User: The target is a bacterial ArsR family transcriptional regulator, or possibly one domain of it, and the binder is a 69-residue minibinder.

Target sequence: MLAHRVVEALGDPTRRAVWERLVRGPASVGELAAGLPVSRPAVSQHLRVLAAARLVAATPQGARRVYRATPDGVDALRAWLDDLQRFWDDALAAYARDPALQPDRPAEEPRDDP

Starting binder sequence: MSLEEVFAEKRKYFEEKAKEMGMSPEEFKRFLEERGLIPSREEMQEEFGKEGVKLFYEMMFEDESYFSQ

Folding the sequences together gives this model.
């Protein structure tokens, strides 16, 4: 699921820093490595993971590749969080209709039936 | 829109729901976990990886338990 790949991809703080730099503007591997405490091979590997999560994409520019942030991964994460919110709304609505399941539970039930 | 902005909206929703249930955010998180309404941390680790679960809990719940090395 794409949303899960996005969370996994951004879990690494260094990889997240690479992505955040690209959110500010396009860059090549060399430009990213020059601005971050990360080697060029490590930057390339981070970019592969970010691309698989649809957080970045590359465009050829002559002999070099220019990377840029893309919205698809973040949009998928947002959609998944919206689904989670709806799941909670539905589950909690069902829970609220059942007094025996109320969250504020004393040591014993204060009443039987209305 | 930044990652922080996406999660901030959902944290606000979470806090409002906790208040509706008469709970602190921490109590509400536990309530959801105990009832299986949040995927278990083990299930999430299979999908997100360990670092991803840390990110999700920090961003969604402000739970820094995964930062303690």
């Amino acid at each position: 699921m794409l949303a899960h790949r996005v969370v996994e991809a951004l879990g690494d703080p260094t990889r997240r820093a690479v992505w955040e730099r690209l959110v500010r503007g396009p860059a090549s591997v060399g430009e990213l490595a020059a601005g971050l405490p990360v080697s060029r091979p490590a930057v390339s590997q981070h970019l592969r993971v970010l691309a698989a999560a649809r957080l970045v994409a590359a465009t050829p520019q002559g002999a070099r590749r220019v990377y840029r942030a893309t919205p698809d991964g973040v949009d998928a994460l947002r959609a998944w969080l919206d689904d989670l919110q709806r799941f909670w709304d539905d589950a909690l609505a069902a829970y609220a209709r059942d007094p025996a399941l109320q969250p504020d539970r004393p040591a014993e039930e204060p009443r039987d039936d209305p | 829109m930044s990652l922080e902005e996406v999660f901030a909206e959902k944290r606000k929703y979470f806090e409002e729901k906790a208040k509706e249930m008469g709970m602190s955010p921490e109590e509400f998180k536990r309530f959801l976990e105990e009832r299986g309404l949040i995927p278990s941390r083990e299930e999430m680790q299979e999908e997100f990886g360990k670092e991803g679960v840390k990110l999700f809990y920090e961003m969604m719940f402000e739970d820094e338990s995964y930062f303690s090395q």

Where is the site?

Reply: It is a mostly helical surface, formed by the target's N-terminal region and the stretch from Val74 to Tyr95. All structures and effects described here come from computational models, with no experimental test.

User: What happens with binder lysine 29 to arginine, glutamate 47 to leucine and phenylalanine 48 to leucine?

Reply: Predicted affinity is higher, so all three carry forward. Leu47 gives up glutamate's hydrogen bond to target His4 but still packs against it. Leu48 retains phenylalanine's contacts with target His4, Val7 and Trp80, while position 29 makes no steady contact either way. Aliphatic side chains may suit this patch, though no substitution is isolated.

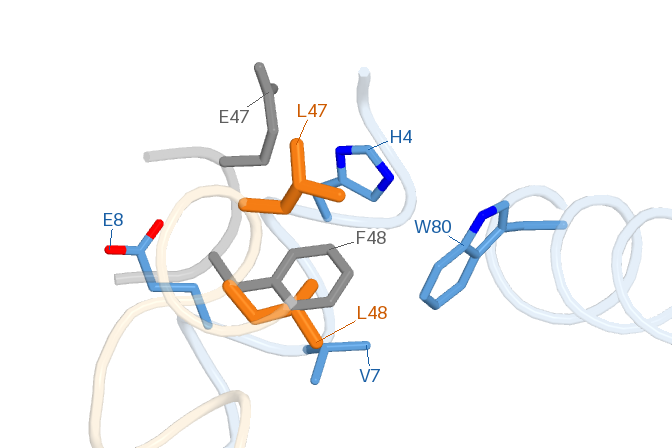
Binder phenylalanine 48 to leucine and glutamate 47 to leucine, with old side chains gray, new ones orange, and target His4, Val7, Glu8 and Trp80 blue. Throughout, dashed lines are the polar contacts of just the one model drawn; some don't hold up in repeat predictions, and the text doesn't count them.

User: From there, phenylalanine 28 to lysine and phenylalanine 56 to tyrosine?

Reply: The calculation strongly disfavors them. Lys28 only grazes target Leu92, which phenylalanine packed against, and Tyr56 keeps target Trp80 but loses Leu84. Both probably bring unwelcome polarity to nonpolar contacts.

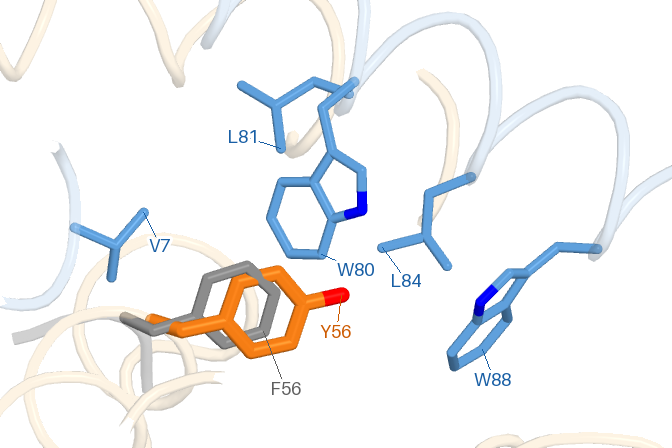
Binder phenylalanine 56 to tyrosine near target Trp80 and Leu84.

User: Leucine 3 to phenylalanine, valine 6 to isoleucine and phenylalanine 28 to leucine?

Reply: This design is predicted to bind worse. Phe3 adds target Arg16 and Ile6 adds Val74, but Leu28 hardly reaches Leu92, and binder Leu55 loses Arg16. The added bulk may disturb neighboring packing.

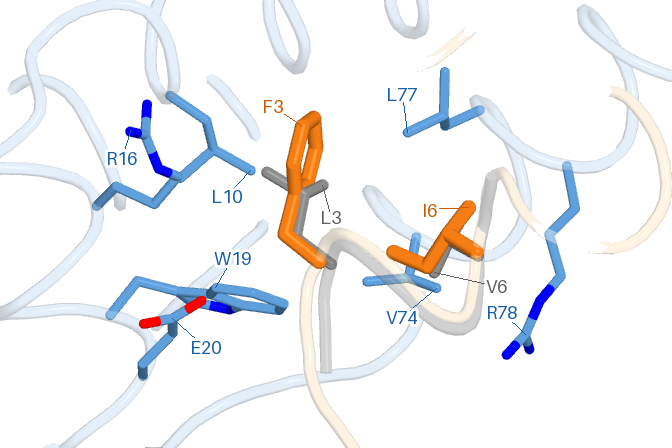
Binder leucine 3 to phenylalanine and valine 6 to isoleucine near target Leu10, Arg16, Trp19, Val74 and Leu77.

User: Methionine 1 to aspartate with glutamate 51 to lysine?

Reply: Predicted affinity is much lower, and no reliable pose emerges. Met1 lay against target Arg78, and Glu51 against Gly11 and Asp12. Both new charges look complementary to those neighbors, so the contacts leave this unexplained.

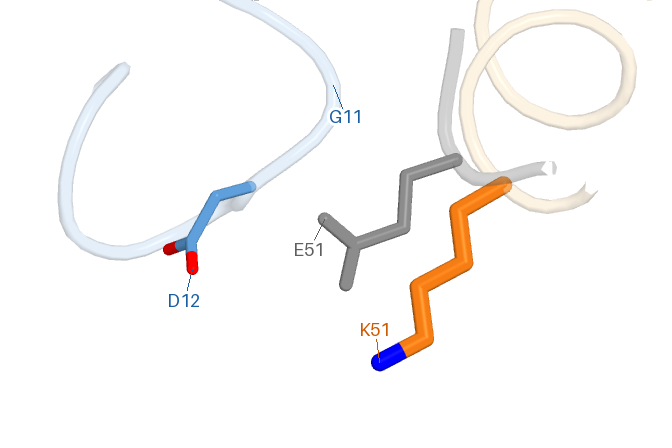
Binder glutamate 51 to lysine, overlaid on the earlier pose, beside target Gly11 and Asp12.

User: How about phenylalanine 7 to leucine and leucine 47 to threonine?

Reply: They are expected to hurt badly, leaving the binder's placement uncertain. Phe7 packed against target Leu77 and Leu81, and Leu47 against His4. Smaller side chains may underfill those spaces.

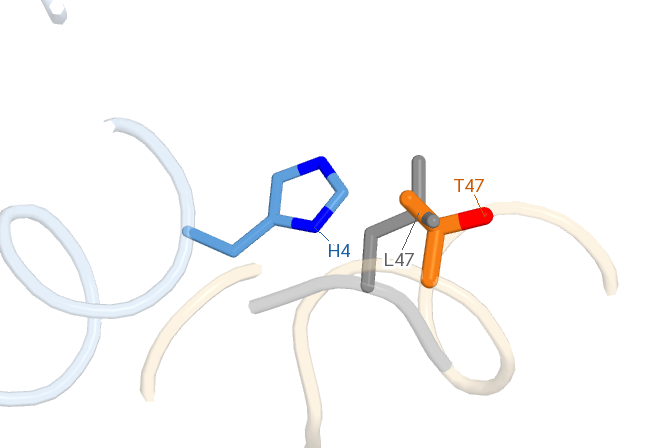
Binder leucine 47 to threonine beside target His4.

User: Methionine 1 to tyrosine and lysine 10 to methionine?

Reply: The pair is predicted to be deleterious. Tyr1 adds target Val74, and Met10 reaches Leu84 and Trp88, but lysine's salt bridge to Asp82 and hydrogen bond to Gln85 disappear. The new packing apparently does not compensate.

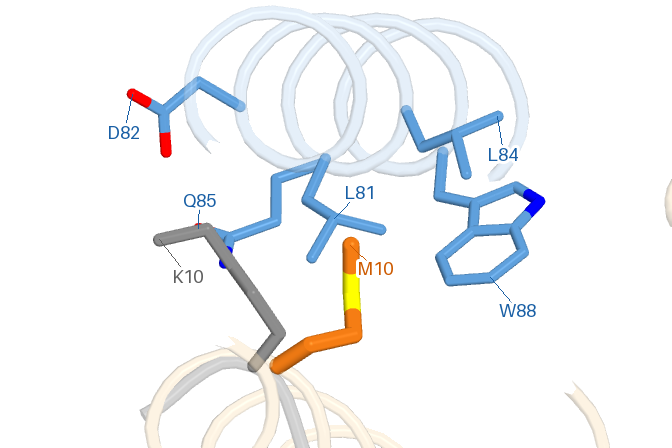
Binder lysine 10 to methionine among target Leu81, Asp82, Leu84, Gln85 and Trp88.

User: Tyrosine 13 to leucine with phenylalanine 28 to leucine?

Reply: The calculation favors this design, making it the best design so far. Leu13 still packs against target Gln85 but drops tyrosine's hydrogen bond to Asp89, which now forms a salt bridge with binder Lys17. Leu28 holds target Leu92, joined by binder Phe31. Leu28 also appeared in a disfavored design, so its effect may depend on its partners.

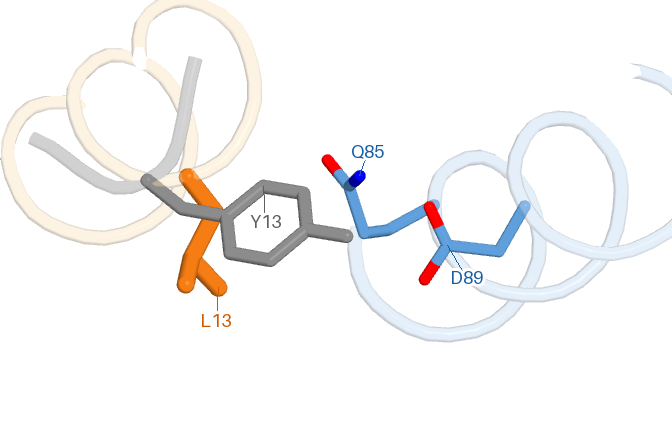
Binder tyrosine 13 to leucine near target Gln85 and Asp89.

User: Building on that, valine 6 to glutamine and lysine 10 to methionine?

Reply: The design is predicted to bind far worse, with no trustworthy pose. Val6 packed against target Leu77 and Arg78, where a polar amide may fit poorly. Methionine again cannot supply Lys10's salt bridge to target Asp82.

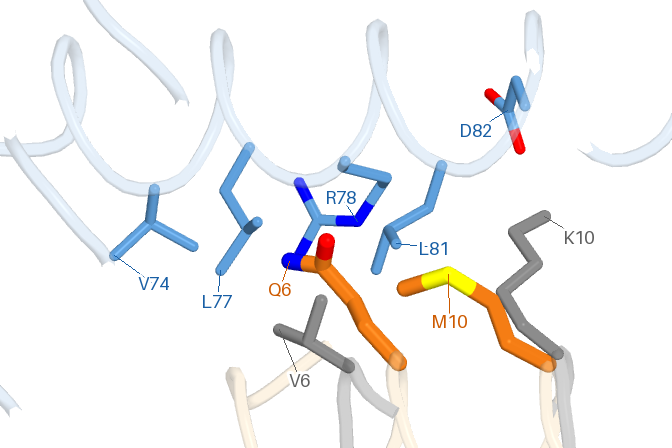
Binder lysine 10 to methionine and valine 6 to glutamine, overlaid on the earlier pose, near target Leu77, Arg78, Leu81 and Asp82.

User: Leucine 48 to phenylalanine and glycine 49 to aspartate?

Reply: Predicted affinity is far lower, and the model cannot place the binder confidently. Leu48 contacted target His4 and Val7, while Gly49 brushed Glu8. The starting design accommodated Phe48, so suspicion falls on aspartate, which could repel Glu8 or strain the binder's loop.

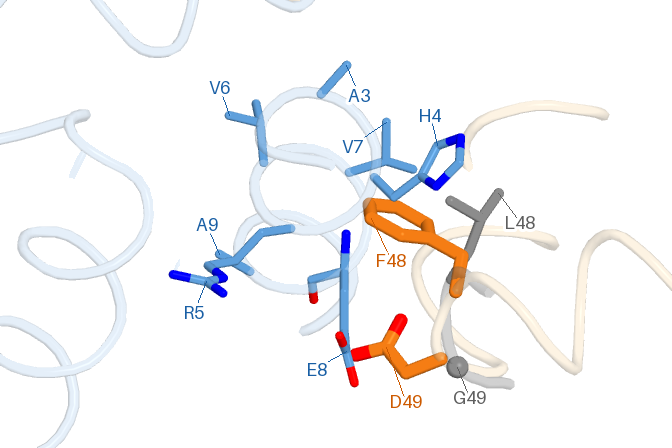
Binder leucine 48 to phenylalanine and glycine 49 to aspartate, overlaid on the earlier pose, near target His4, Val7 and Glu8.

User: Phenylalanine 14 to methionine and lysine 17 to methionine?

Reply: These are strongly disfavored by the calculation. Met14 still contacts target Trp88 and Met17 still contacts Leu92, but the salt bridge to Asp89 is gone. Losing either that charge pair or the aromatic ring could be responsible.

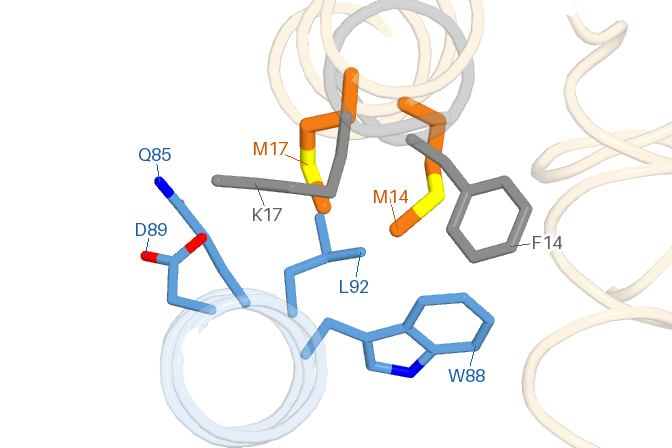
Binder lysine 17 to methionine and phenylalanine 14 to methionine near target Trp88, Asp89 and Leu92.

User: Methionine 1 to tryptophan with phenylalanine 14 to glutamine?

Reply: The combination is expected to hurt greatly. Trp1 packs against target Pro71 and Val74, whereas methionine only skimmed Trp19 and Arg78. Gln14 stays on target Trp88, but binder Leu37 loses its backbone hydrogen bond to that residue and its contact with Phe87. Phenylalanine may help organize this cluster.

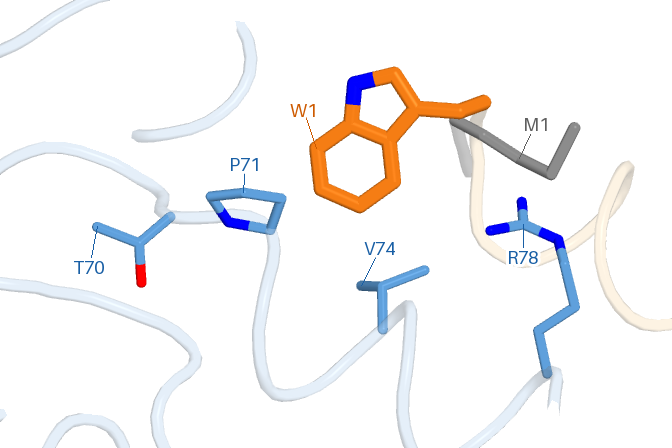
Binder methionine 1 to tryptophan near target Pro71, Val74 and Arg78.

User: Glycine 49 to alanine and phenylalanine 61 to asparagine?

Reply: They are predicted to be highly deleterious, and the pose is unresolved. Phe61 packed against target Trp88, which small, polar asparagine would probably cover poorly. Alanine might also restrict the binder's loop near target Glu8.

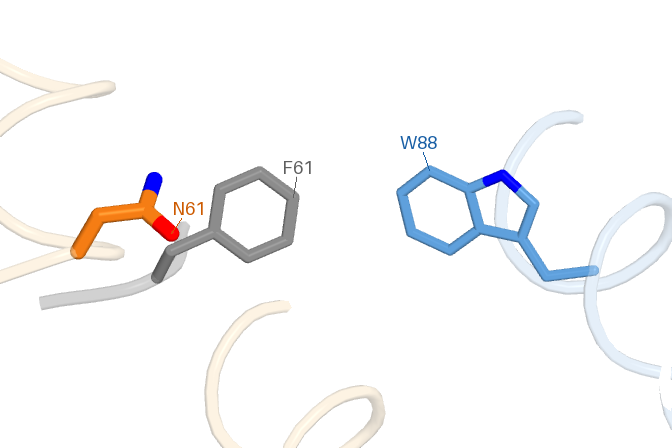
Binder phenylalanine 61 to asparagine, overlaid on the earlier pose, beside target Trp88.

User: Methionine 21 to leucine and leucine 47 to tyrosine?

Reply: Predicted affinity is lower. Position 21 still packs against target Leu92 and position 47 against His4, so the contacts offer no clear reason.

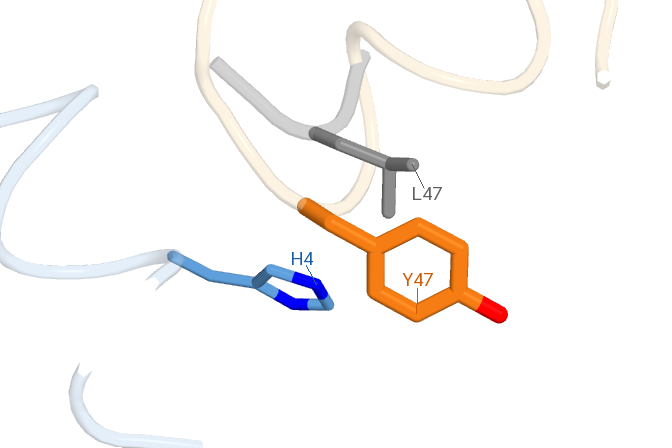
Binder leucine 47 to tyrosine beside target His4.

User: Leucine 3 to tryptophan and leucine 48 to lysine?

Reply: This design is predicted to bind much worse and lacks a dependable pose. Tryptophan may crowd Leu3's place against target Leu10 and Trp19, while lysine would bring a charge to Leu48's packing against His4 and Val7.

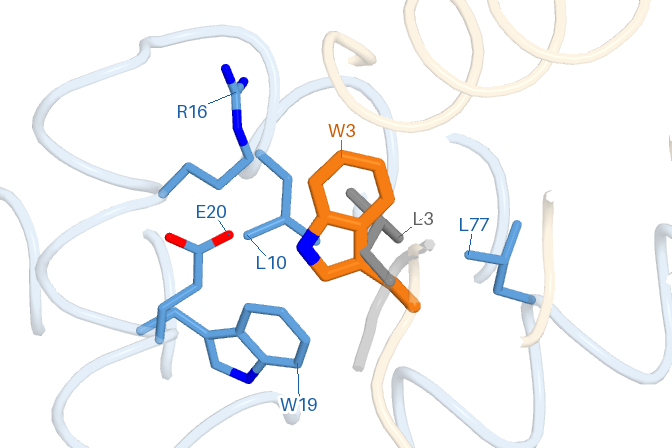
Binder leucine 3 to tryptophan, overlaid on the earlier pose, near target Leu10, Arg16 and Trp19.

User: Leucine 48 to methionine with serine 68 to asparagine?

Reply: These are predicted to be beneficial, giving a new best design so far. Met48 keeps target His4 and Val7 and also reaches Glu8. Position 68 has no steady contact before or after, so methionine's longer, flexible side chain is the likelier cause, though it is not tested alone.

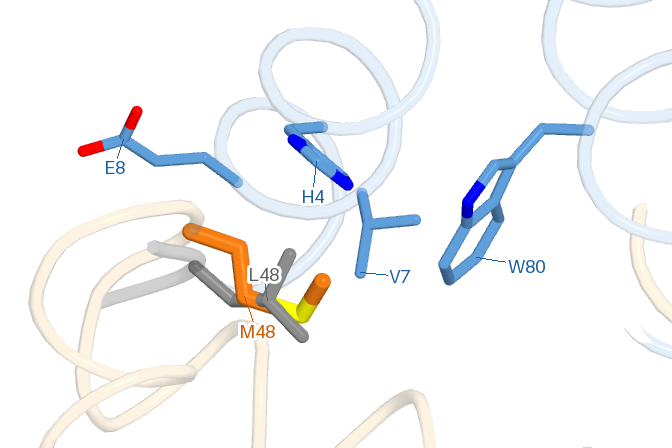
Binder leucine 48 to methionine near target His4, Val7, Glu8 and Trp80.

User: On that design, leucine 3 to isoleucine, lysine 10 to leucine and leucine 47 to arginine?

Reply: The calculation disfavors them heavily and finds no convincing pose. Leu10 in the binder cannot form the salt bridge to target Asp82. Isoleucine's branching may fit poorly against target Leu10 and Trp19, and arginine puts a charge beside His4. Any of these could contribute.

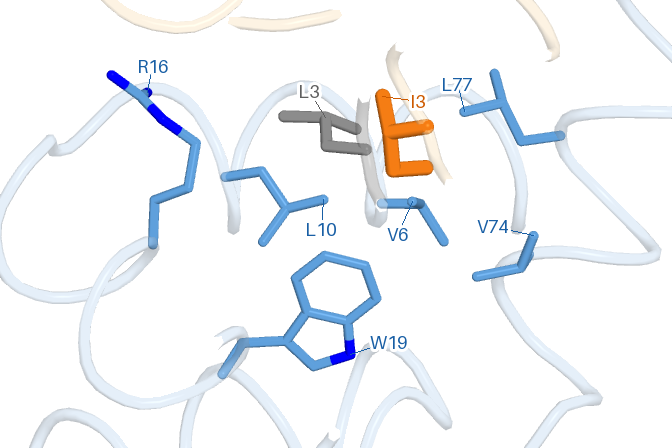
Binder leucine 3 to isoleucine near target Leu10, Arg16 and Trp19.

User: Which design is best overall, and what does this target want?

Reply: The best carries tyrosine 13 to leucine, phenylalanine 28 to leucine, lysine 29 to arginine, glutamate 47 to leucine, phenylalanine 48 to methionine and serine 68 to asparagine. It is predicted to bind far better than the start, with a confidently modelled interface.

Final binder sequence: MSLEEVFAEKRKLFEEKAKEMGMSPEELRRFLEERGLIPSREEMQELMGKEGVKLFYEMMFEDESYFNQ

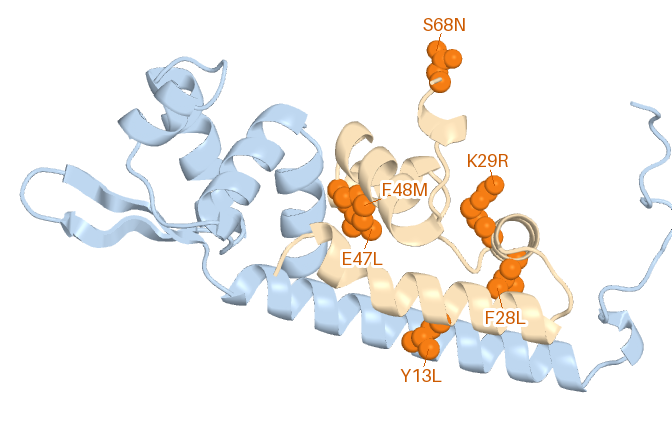
The final complex, with the target pale blue, the binder pale orange and side chains that differ from the start as orange spheres.

The predictions favor a broad nonpolar face. Binder Phe14, Leu32, Leu37, Met60 and Phe61 surround target Trp88, while Met21, Leu28 and Phe31 cover Leu92. Binder Val6 and Phe7 meet target Leu77, Phe56 meets Trp80 and Leu84, and Leu3 meets Leu10 and Trp19. Aliphatic residues are preferred at binder 13, against target Gln85, and at 47 and 48, against His4. Positive charge suits binder 10 and 17, opposite target Asp82 and Asp89.

Since substitutions always come in groups, individual effects are inferred. With that caveat, the predictions favor keeping binder Gly49 and Glu51, and avoiding loss of those two lysines, bulky aromatics at position 3, and smaller or polar replacements for phenylalanines 7, 14, 56 and 61.